# Design notes: a two-helix minibinder against a DUF4388 domain protein

The target is a DUF4388 domain-containing protein from Thermogemmatispora; the sequence shown may be only one domain of it.

Target sequence: MYTKDFASLLQLLSLSQQSGTLIVLRQGEAWQASLQLQKGRPLSCIIISLVDGRLLMSGAQAVDWLASRGELQWYLTVGEQAGAASLAPTTTAPTGDPGQRSAPSPSPSQGMRPSHLVPRRLLQSPPLSSWSREERLLFALIDGSRTVSEIAHLLRRSPEQIMPLLLSLIQRGAITLEELHQ

Starting binder: DAEYLEDQLEAAKILFRDAYNRLRRRSRSSRGFRGARARRLLAMFRHFMRAFRRELRRLRRRSR

In silico complex, binder last:
Amino acid sequence: MYTKDFASLLQLLSLSQQSGTLIVLRQGEAWQASLQLQKGRPLSCIIISLVDGRLLMSGAQAVDWLASRGELQWYLTVGEQAGAASLAPTTTAPTGDPGQRSAPSPSPSQGMRPSHLVPRRLLQSPPLSSWSREERLLFALIDGSRTVSEIAHLLRRSPEQIMPLLLSLIQRGAITLEELHQ
Amino acid sequence: DAEYLEDQLEAAKILFRDAYNRLRRRSRSSRGFRGARARRLLAMFRHFMRAFRRELRRLRRRSR
Repeated sequence: MYTKDFASLLQLLSLSQQSGTLIVLRQGEAWQASLQLQKGRPLSCIIISLVDGRLLMSGAQAVDWLASRGELQWYLTVGEQAGAASLAPTTTAPTGDPGQRSAPSPSPSQGMRPSHLVPRRLLQSPPLSSWSREERLLFALIDGSRTVSEIAHLLRRSPEQIMPLLLSLIQRGAITLEELHQ
Repeated sequence: DAEYLEDQLEAAKILFRDAYNRLRRRSRSSRGFRGARARRLLAMFRHFMRAFRRELRRLRRRSR
């Protein structure tokens, strides 16, 4: 992918609320930039020499430098860090002796509203060859920042239509659902 | 993995389409400088969505 206007590219990524890693380079030049994006916001930007791997530049200075370069080649991988996703929500204090039947009654189903649930990835590189195309596409939209209702809207489906697919991904160990507290 | 990249490109296209439609609705009510900027951004969205379709076709041919 090419752009002559890096500032406008960042604005497009912000407007589309893209999350993931933006790789930026220029043919014939021995550097590569890596920007981490969260809902379109650049959280970090580094520029590395391809000759020796040294850090050339970082932060806002690096973003400004890229904006001055003219035509750039770029690509984006959508997703979130798996380490962050696997850290938080499954670790409750280890109470000694939770019995086999220590599962209390689940909360009433009203607490599982699609507008209050955010899926998160548990796997970075799942075995996609055994998944349906719909499961793969759904997983690609899971970045830890969108509710089930928002993802359904992006797919032009109802939350009820995508819930079976989400449950399939949960059963595969690929995702978990977190409750949104706002 | 070609399937992973295909899925990532399709997801990026879906997100751009949603943002494109939101900006298009807003730009109908804008005039002057802000309208001109919005029209440039819409053109860039269309450009990238076409580029995603080309890359998806290329990946699907190679993965056969």

Every structure and every outcome below is computed, not measured, so each effect on binding is a prediction read from models.

## Helix 1 along the target's C-terminal helices and Val78

Step 1 makes the mutation L15G, midway along the binder's helix 1. It is predicted to improve binding, and G15 is carried forward. In the starting design, Leu15 packs against the target's Gln18, Leu141, Arg146 and Leu154. Gly15 has no side chain and keeps only slight contact with Ser16, Gln18 and Leu154 of the target. Elsewhere, the binder's Tyr4 gains a hydrogen bond to the backbone of the target's Val78. Losing so much greasy contact would not normally help, and the contacts do not clearly explain the gain.

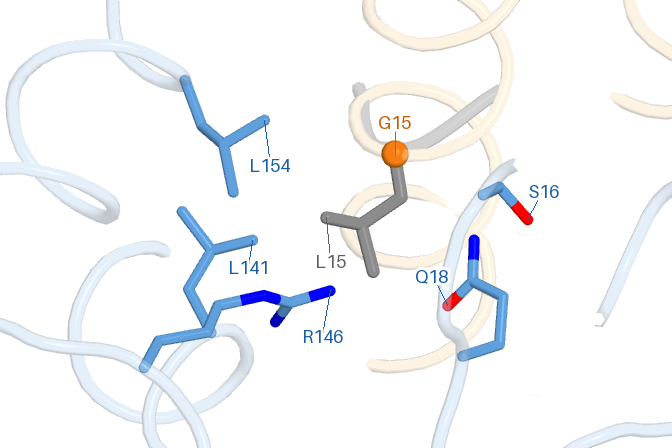
Close-up of L15G, with the old side chain in gray, the new one in orange and the target's Ser16, Gln18, Leu141, Arg146 and Leu154 in blue. Only one of the repeated predictions is pictured each time, with dashes for its possible hydrogen bonds; the text follows the consensus of the predictions, so the two can differ.

Step 2 tries Q8F, two turns earlier on helix 1. It comes out far behind in the prediction, so Gln8 stays. The Gln8 side chain hydrogen-bonds to the backbone of the target's Val78 and also rests against that residue. The model cannot settle on a position for Phe8. A likely reason is that phenylalanine, having no polar group on its side chain, cannot replace the hydrogen bond.

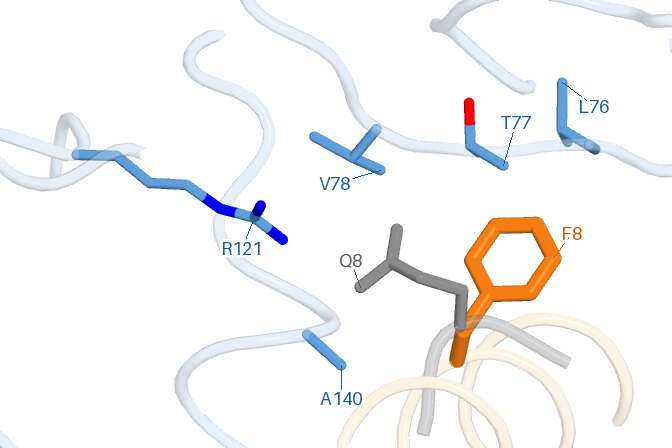
Close-up of Q8F, laid onto the earlier design's pose, with the target's Leu76, Thr77, Val78, Arg121 and Ala140.

Step 3 makes E3D, near the start of helix 1. The mutation is predicted to impair binding severely, and the best design so far is unchanged. Glu3 lies against the target's Arg136. Asp3 carries the same negative charge on a shorter side chain, and is left with only marginal contact to Leu128 and Arg136. The lost reach probably matters here. The binder's Tyr4 also loses its hydrogen bond to the Val78 backbone, and its Phe45 loses contact with the target's Leu15.

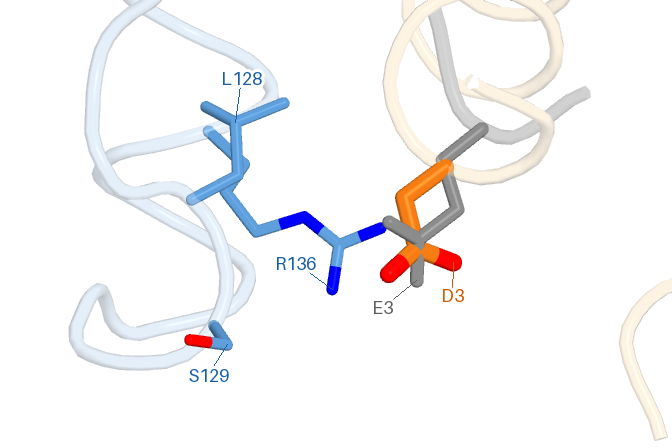
Close-up of E3D, with the target's Leu128, Ser129 and Arg136.

Step 4 puts a larger, partly polar side chain on helix 1 with A11T. Predicted binding falls sharply, and Ala11 is kept. Ala11 sits against two nonpolar target residues, Ala140 and Leu141, while Thr11 has no reliable placement in the model. Threonine's extra bulk and its hydroxyl group both seem poorly suited to this small, greasy contact, though the model does not say which matters more.

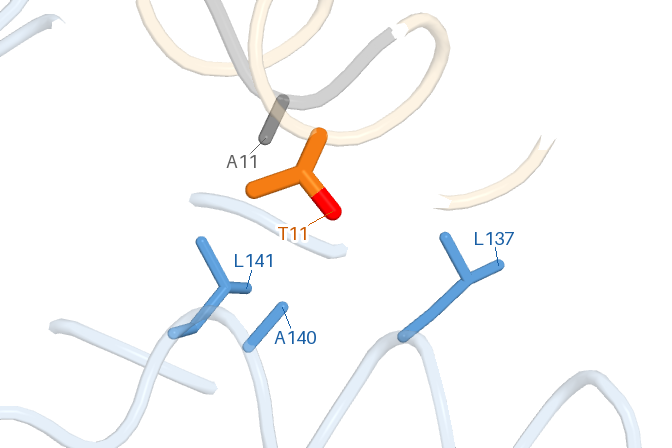
Close-up of A11T, with the target's Leu137, Ala140 and Leu141.

## Helix 2 and the greasy surface around Leu12

Step 5 moves to helix 2 with two mutations together, M44L + E55Q. The pair comes out far behind in the prediction and is dropped. Met44 packs on the target's Ser8 and Leu12, and Glu55 touches the target's Met1. Neither Leu44 nor Gln55 is placed with confidence. Leucine is nonpolar like methionine but differently shaped, and glutamine lacks glutamate's charge; since the two changes arrive together, the loss cannot be assigned to either.

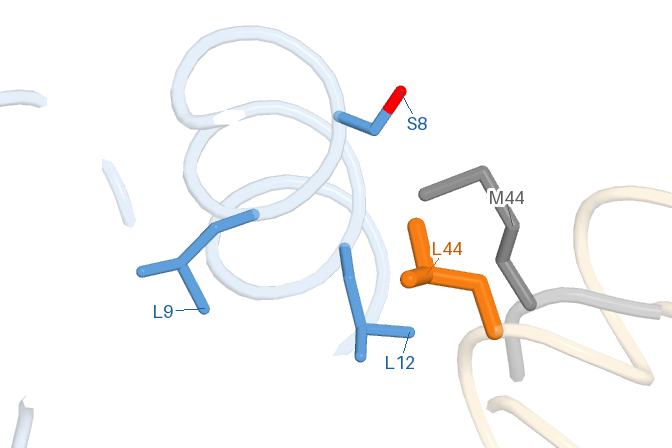
Close-up of M44L, with the target's Ser8, Leu9 and Leu12.

Step 6 returns to helix 1 and enlarges an aromatic residue with F16W. Binding is predicted to be much weaker, so Phe16 remains. Phe16 packs on the target's Leu12, Leu13, Ser16 and Gln18. Trp16 keeps the two leucines and adds Leu9 and Trp74, but gives up Ser16 and Gln18. Meanwhile the binder's Phe52, on helix 2, loses its own contact with Trp74. The larger ring may be crowding its surroundings.

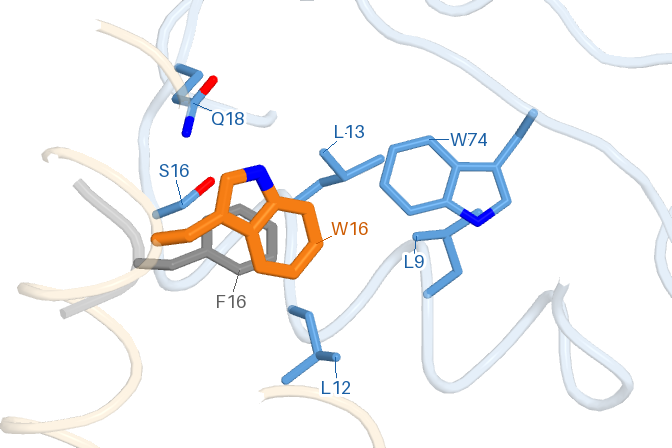
Close-up of F16W, with the target's Leu9, Leu12, Leu13, Ser16, Gln18 and Trp74.

Step 7 combines E10N on helix 1 with M44S on helix 2. The combination is predicted to impair binding severely, and neither mutation is kept. Glu10 had packed on the target's Leu137, and Met44 on Ser8 and Leu12. Both replacements lack a confident position. Serine is small and polar, a plausible mismatch for the surface at Leu12, but this step does not separate its effect from that of Asn10.

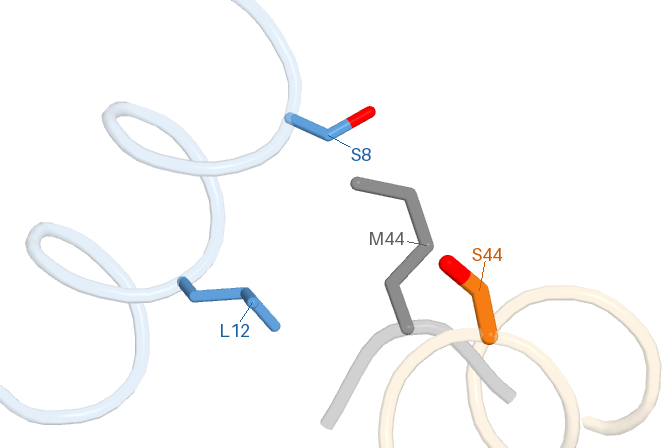
Close-up of M44S, with the target's Ser8 and Leu12.

## The polar and charged side of helix 1

Step 8 pairs E6D with R17Y, both on helix 1. Together they land far behind the best design so far, which carries on unaltered. Glu6 makes only faint contact with the target's Arg136, and Arg17 lies near Arg156, a residue of like charge. Removing that repulsion might look attractive, yet neither Asp6 nor Tyr17 finds a dependable position. The contacts give no firm reason for the drop, and the two mutations are not separated.

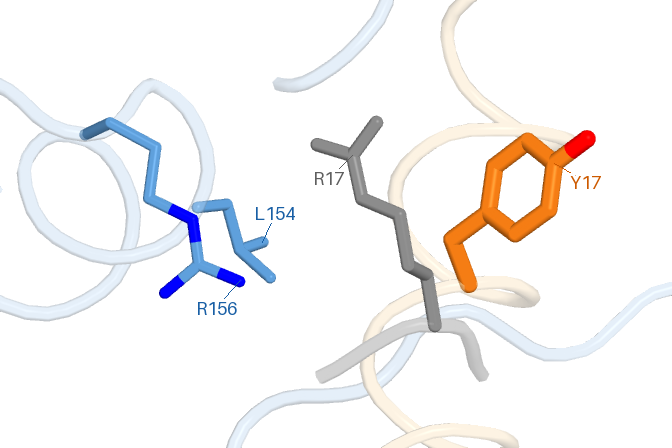
Close-up of R17Y, with the target's Leu154 and Arg156.

Step 9 changes the neighboring residue with D18A. The prediction is far worse, and Asp18 stays in place. Asp18 hydrogen-bonds to the target's His153 and packs on Leu154. Ala18 retains only a trace of contact with Leu154. Alanine's side chain has no polar group with which to bond to the histidine, which is the likeliest reading of the loss.

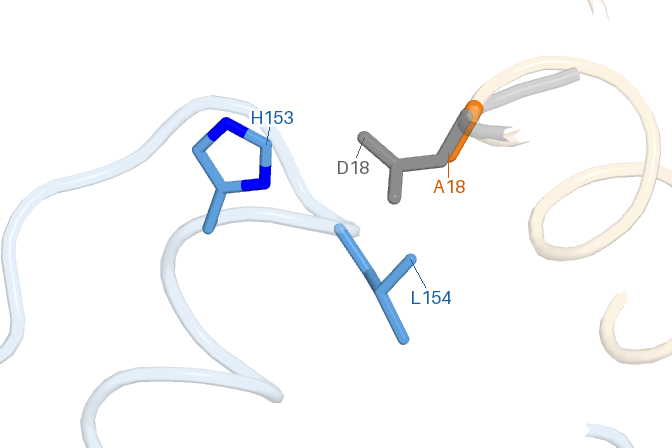
Close-up of D18A, with the target's His153 and Leu154.

## The aromatic residues of both helices

Step 10 alters one phenylalanine on each helix, F16Y + F48A. The pair falls far behind in the prediction and is not adopted. Phe16 has the contacts described in step 6; Phe48 packs on the target's Thr3, Leu9, Leu12 and Trp74. Neither new side chain is modelled with confidence. Tyrosine adds a polar hydroxyl, and alanine removes the ring altogether, but the double change leaves their shares unknown.

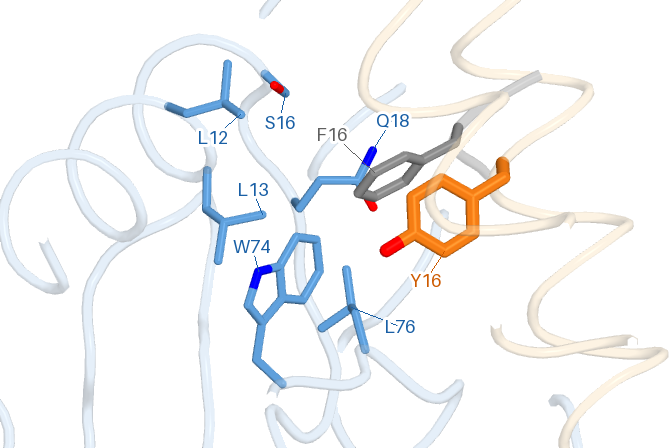
Close-up of F16Y from the double mutant, with the target's Leu12, Leu13, Ser16, Gln18, Trp74 and Leu76.

Step 11 tests F16Y alone. By itself the mutation is still predicted to impair binding severely, so Phe16 is retained. Tyr16 again has no trustworthy placement among the residues that Phe16 contacts. With Phe48 untouched, the single added hydroxyl is enough to produce a large predicted loss, perhaps because it is poorly matched to the leucines there. The share of F48A in step 10 remains unresolved.

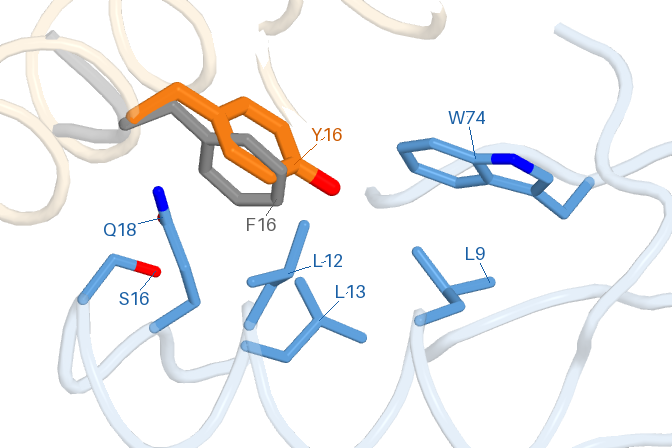
Close-up of F16Y alone, laid onto the earlier design's pose, with the target's Leu9, Leu12, Leu13, Ser16, Gln18 and Trp74.

## The strand edge and Arg136

Step 12 revisits position 8 with Q8V. Predicted binding again drops by a large margin, and Gln8 is kept. Val8 is much smaller than the phenylalanine of step 2, yet it too lacks a confident pose. What the two replacements share is a nonpolar side chain, unable to form Gln8's hydrogen bond to the backbone of the target's Val78. That shared loss fits both results.

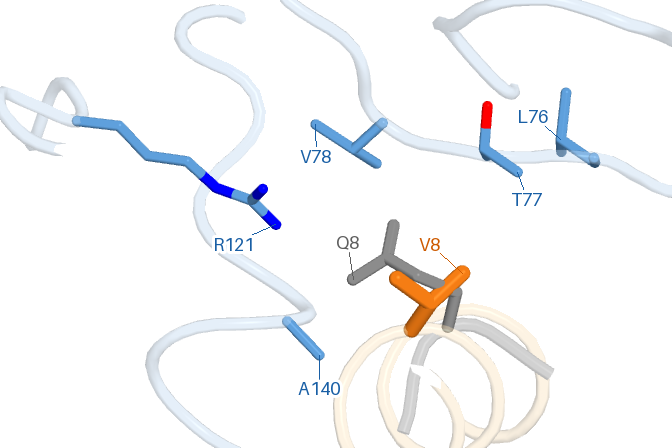
Close-up of Q8V, laid onto the earlier design's pose, with the target's Leu76, Thr77, Val78, Arg121 and Ala140.

Step 13 revisits position 3 with E3Q. It comes out behind in the prediction, plainly though less drastically than E3D, and Glu3 stays. Gln3 has nearly the length of glutamate and still packs on the target's Arg136, but it has no negative charge to offer the arginine, a probable cost. Other contacts go as well: the binder's Gln8 loses its hydrogen bond to the Val78 backbone, and its Phe16 loses Ser16 and Gln18 of the target.

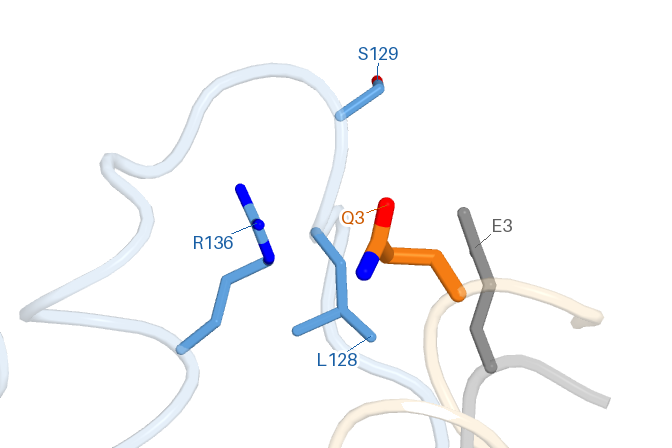
Close-up of E3Q, with the target's Leu128, Ser129 and Arg136.

Step 14 makes A12N on helix 1. This mutation is predicted to improve binding, and N12 joins G15 in the best design so far. Ala12 offers the target only a hydrogen bond from its own backbone to Gln18. The Asn12 side chain packs on Leu76 and hydrogen-bonds to that residue's backbone, a polar link alanine's side chain could not make and a reasonable explanation for the gain. There are trades nearby: the binder's Phe16 gains Trp74 but loses Leu12 and Gln18, while Tyr4 gives up its hydrogen bond to Val78.

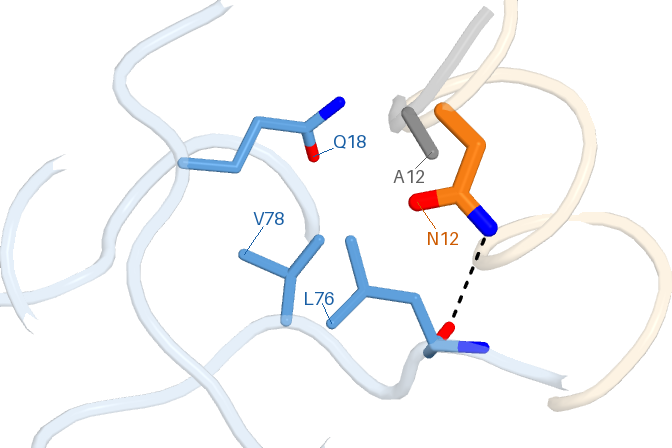
Close-up of A12N, with the target's Gln18, Leu76 and Val78.

## Charge and ring contacts across the two helices

Step 15 joins L5Q on helix 1 to R40K on helix 2. The pair comes out ahead in the prediction, and both mutations are carried forward. Leu5 had packed on the target's Tyr75, whereas Gln5 makes no steady contact. Arg40 had none, but Lys40 forms a salt bridge with the target's Asp5. The binder's Arg37 also gains a hydrogen bond to Ser8, while its Glu55 loses Met1. The new opposite-charge pairing may contribute, but the mutations were not tried separately.

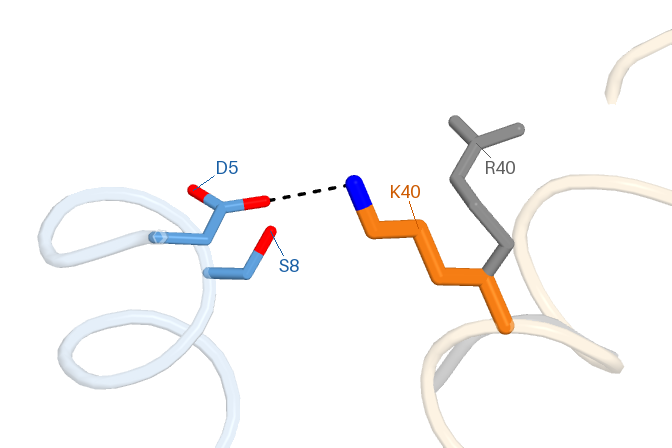
Close-up of R40K, with the target's Asp5 and Ser8.

Step 16 tests R17I on helix 1. It is predicted to impair binding severely, leaving Arg17 in the best design so far. Arg17 hydrogen-bonds to the backbone of the target's Leu154 and packs on Arg156 despite their like charges. Ile17 has no steady contact and, being nonpolar, cannot restore the hydrogen bond. The binder's Glu6 also loses its salt bridge with Arg136.

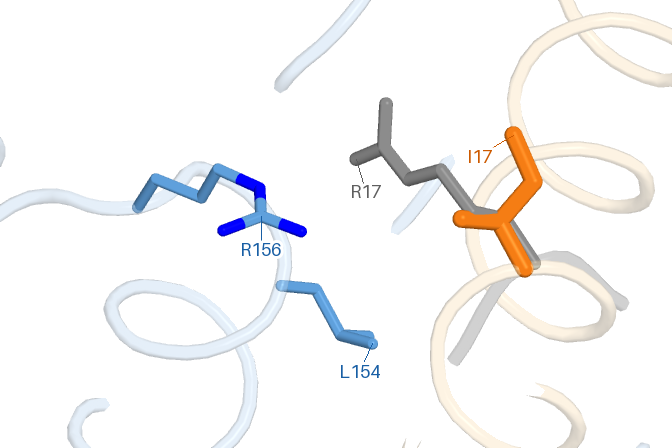
Close-up of R17I, with the target's Leu154 and Arg156.

Step 17 combines D1S, at the binder's first residue, with F48Y on helix 2. Predicted binding is about the same, so the best design so far is left as it was. Ser1 touches Leu128 as faintly as Asp1 did. Tyr48 keeps Phe48's contacts with Met1, Leu9, Leu12 and Trp74, and adds packing on Tyr2 and a hydrogen bond to its backbone. Glu10 loses Leu137, however, and the contacts do not show why the total stays level.

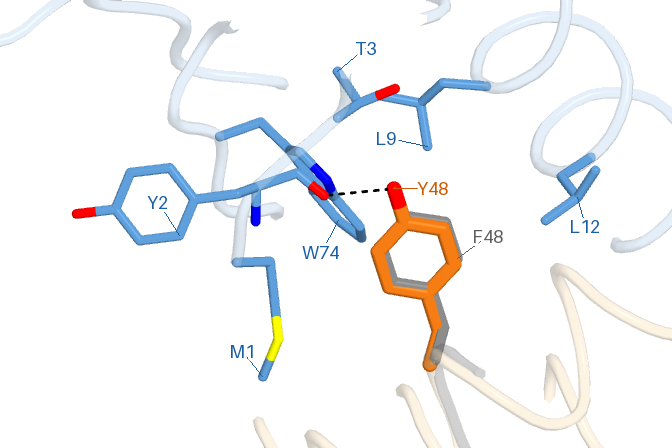
Close-up of F48Y, with the target's Met1, Tyr2, Thr3, Leu9, Leu12 and Trp74.

The overall best is the design from step 15, carrying L5Q, A12N, L15G and R40K. It is predicted to bind far better than the starting design.

Final binder: DAEYQEDQLEANKIGFRDAYNRLRRRSRSSRGFRGARARKLLAMFRHFMRAFRRELRRLRRRSR

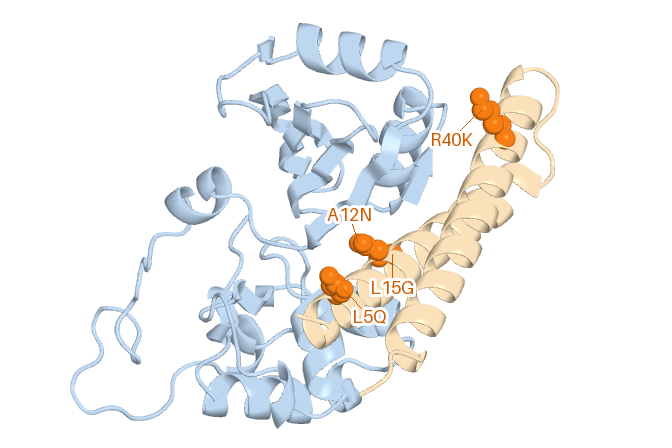
The whole final complex, with the target in pale blue, the binder in pale orange and the side chains that differ from the start as orange spheres.

## What this target wants from a binder

On helix 1, the predictions favor a full-length acid at position 3, facing Arg136: both a shorter acid and an uncharged side chain of similar length fall behind. Position 8 calls for a polar side chain that can reach the Val78 backbone, and Asn12 adds a similar link at Leu76. Position 11 favors small, nonpolar alanine. Arg17 and Asp18 are best kept for their hydrogen bonds to Leu154 and His153; the like charge of Arg156 is no reason to remove Arg17.

Position 16 favors phenylalanine itself, since neither a larger ring nor an added hydroxyl is tolerated in the prediction. Glycine does better than leucine at position 15, for reasons the contacts leave open.

On helix 2, Met44, Phe45, Phe48 and Phe52 cover the greasy surface around Leu12, Trp74 and Met1. Keeping Met44 is the cautious choice, though it was changed only alongside other residues. Position 48 may accept tyrosine as well as phenylalanine. A lysine at position 40 is promising beside Asp5, with its share of the gain unproven.

Above all, the predictions advise against trading a hydrogen-bonding side chain for a greasy one along helix 1, and against assuming that more bulk means better packing.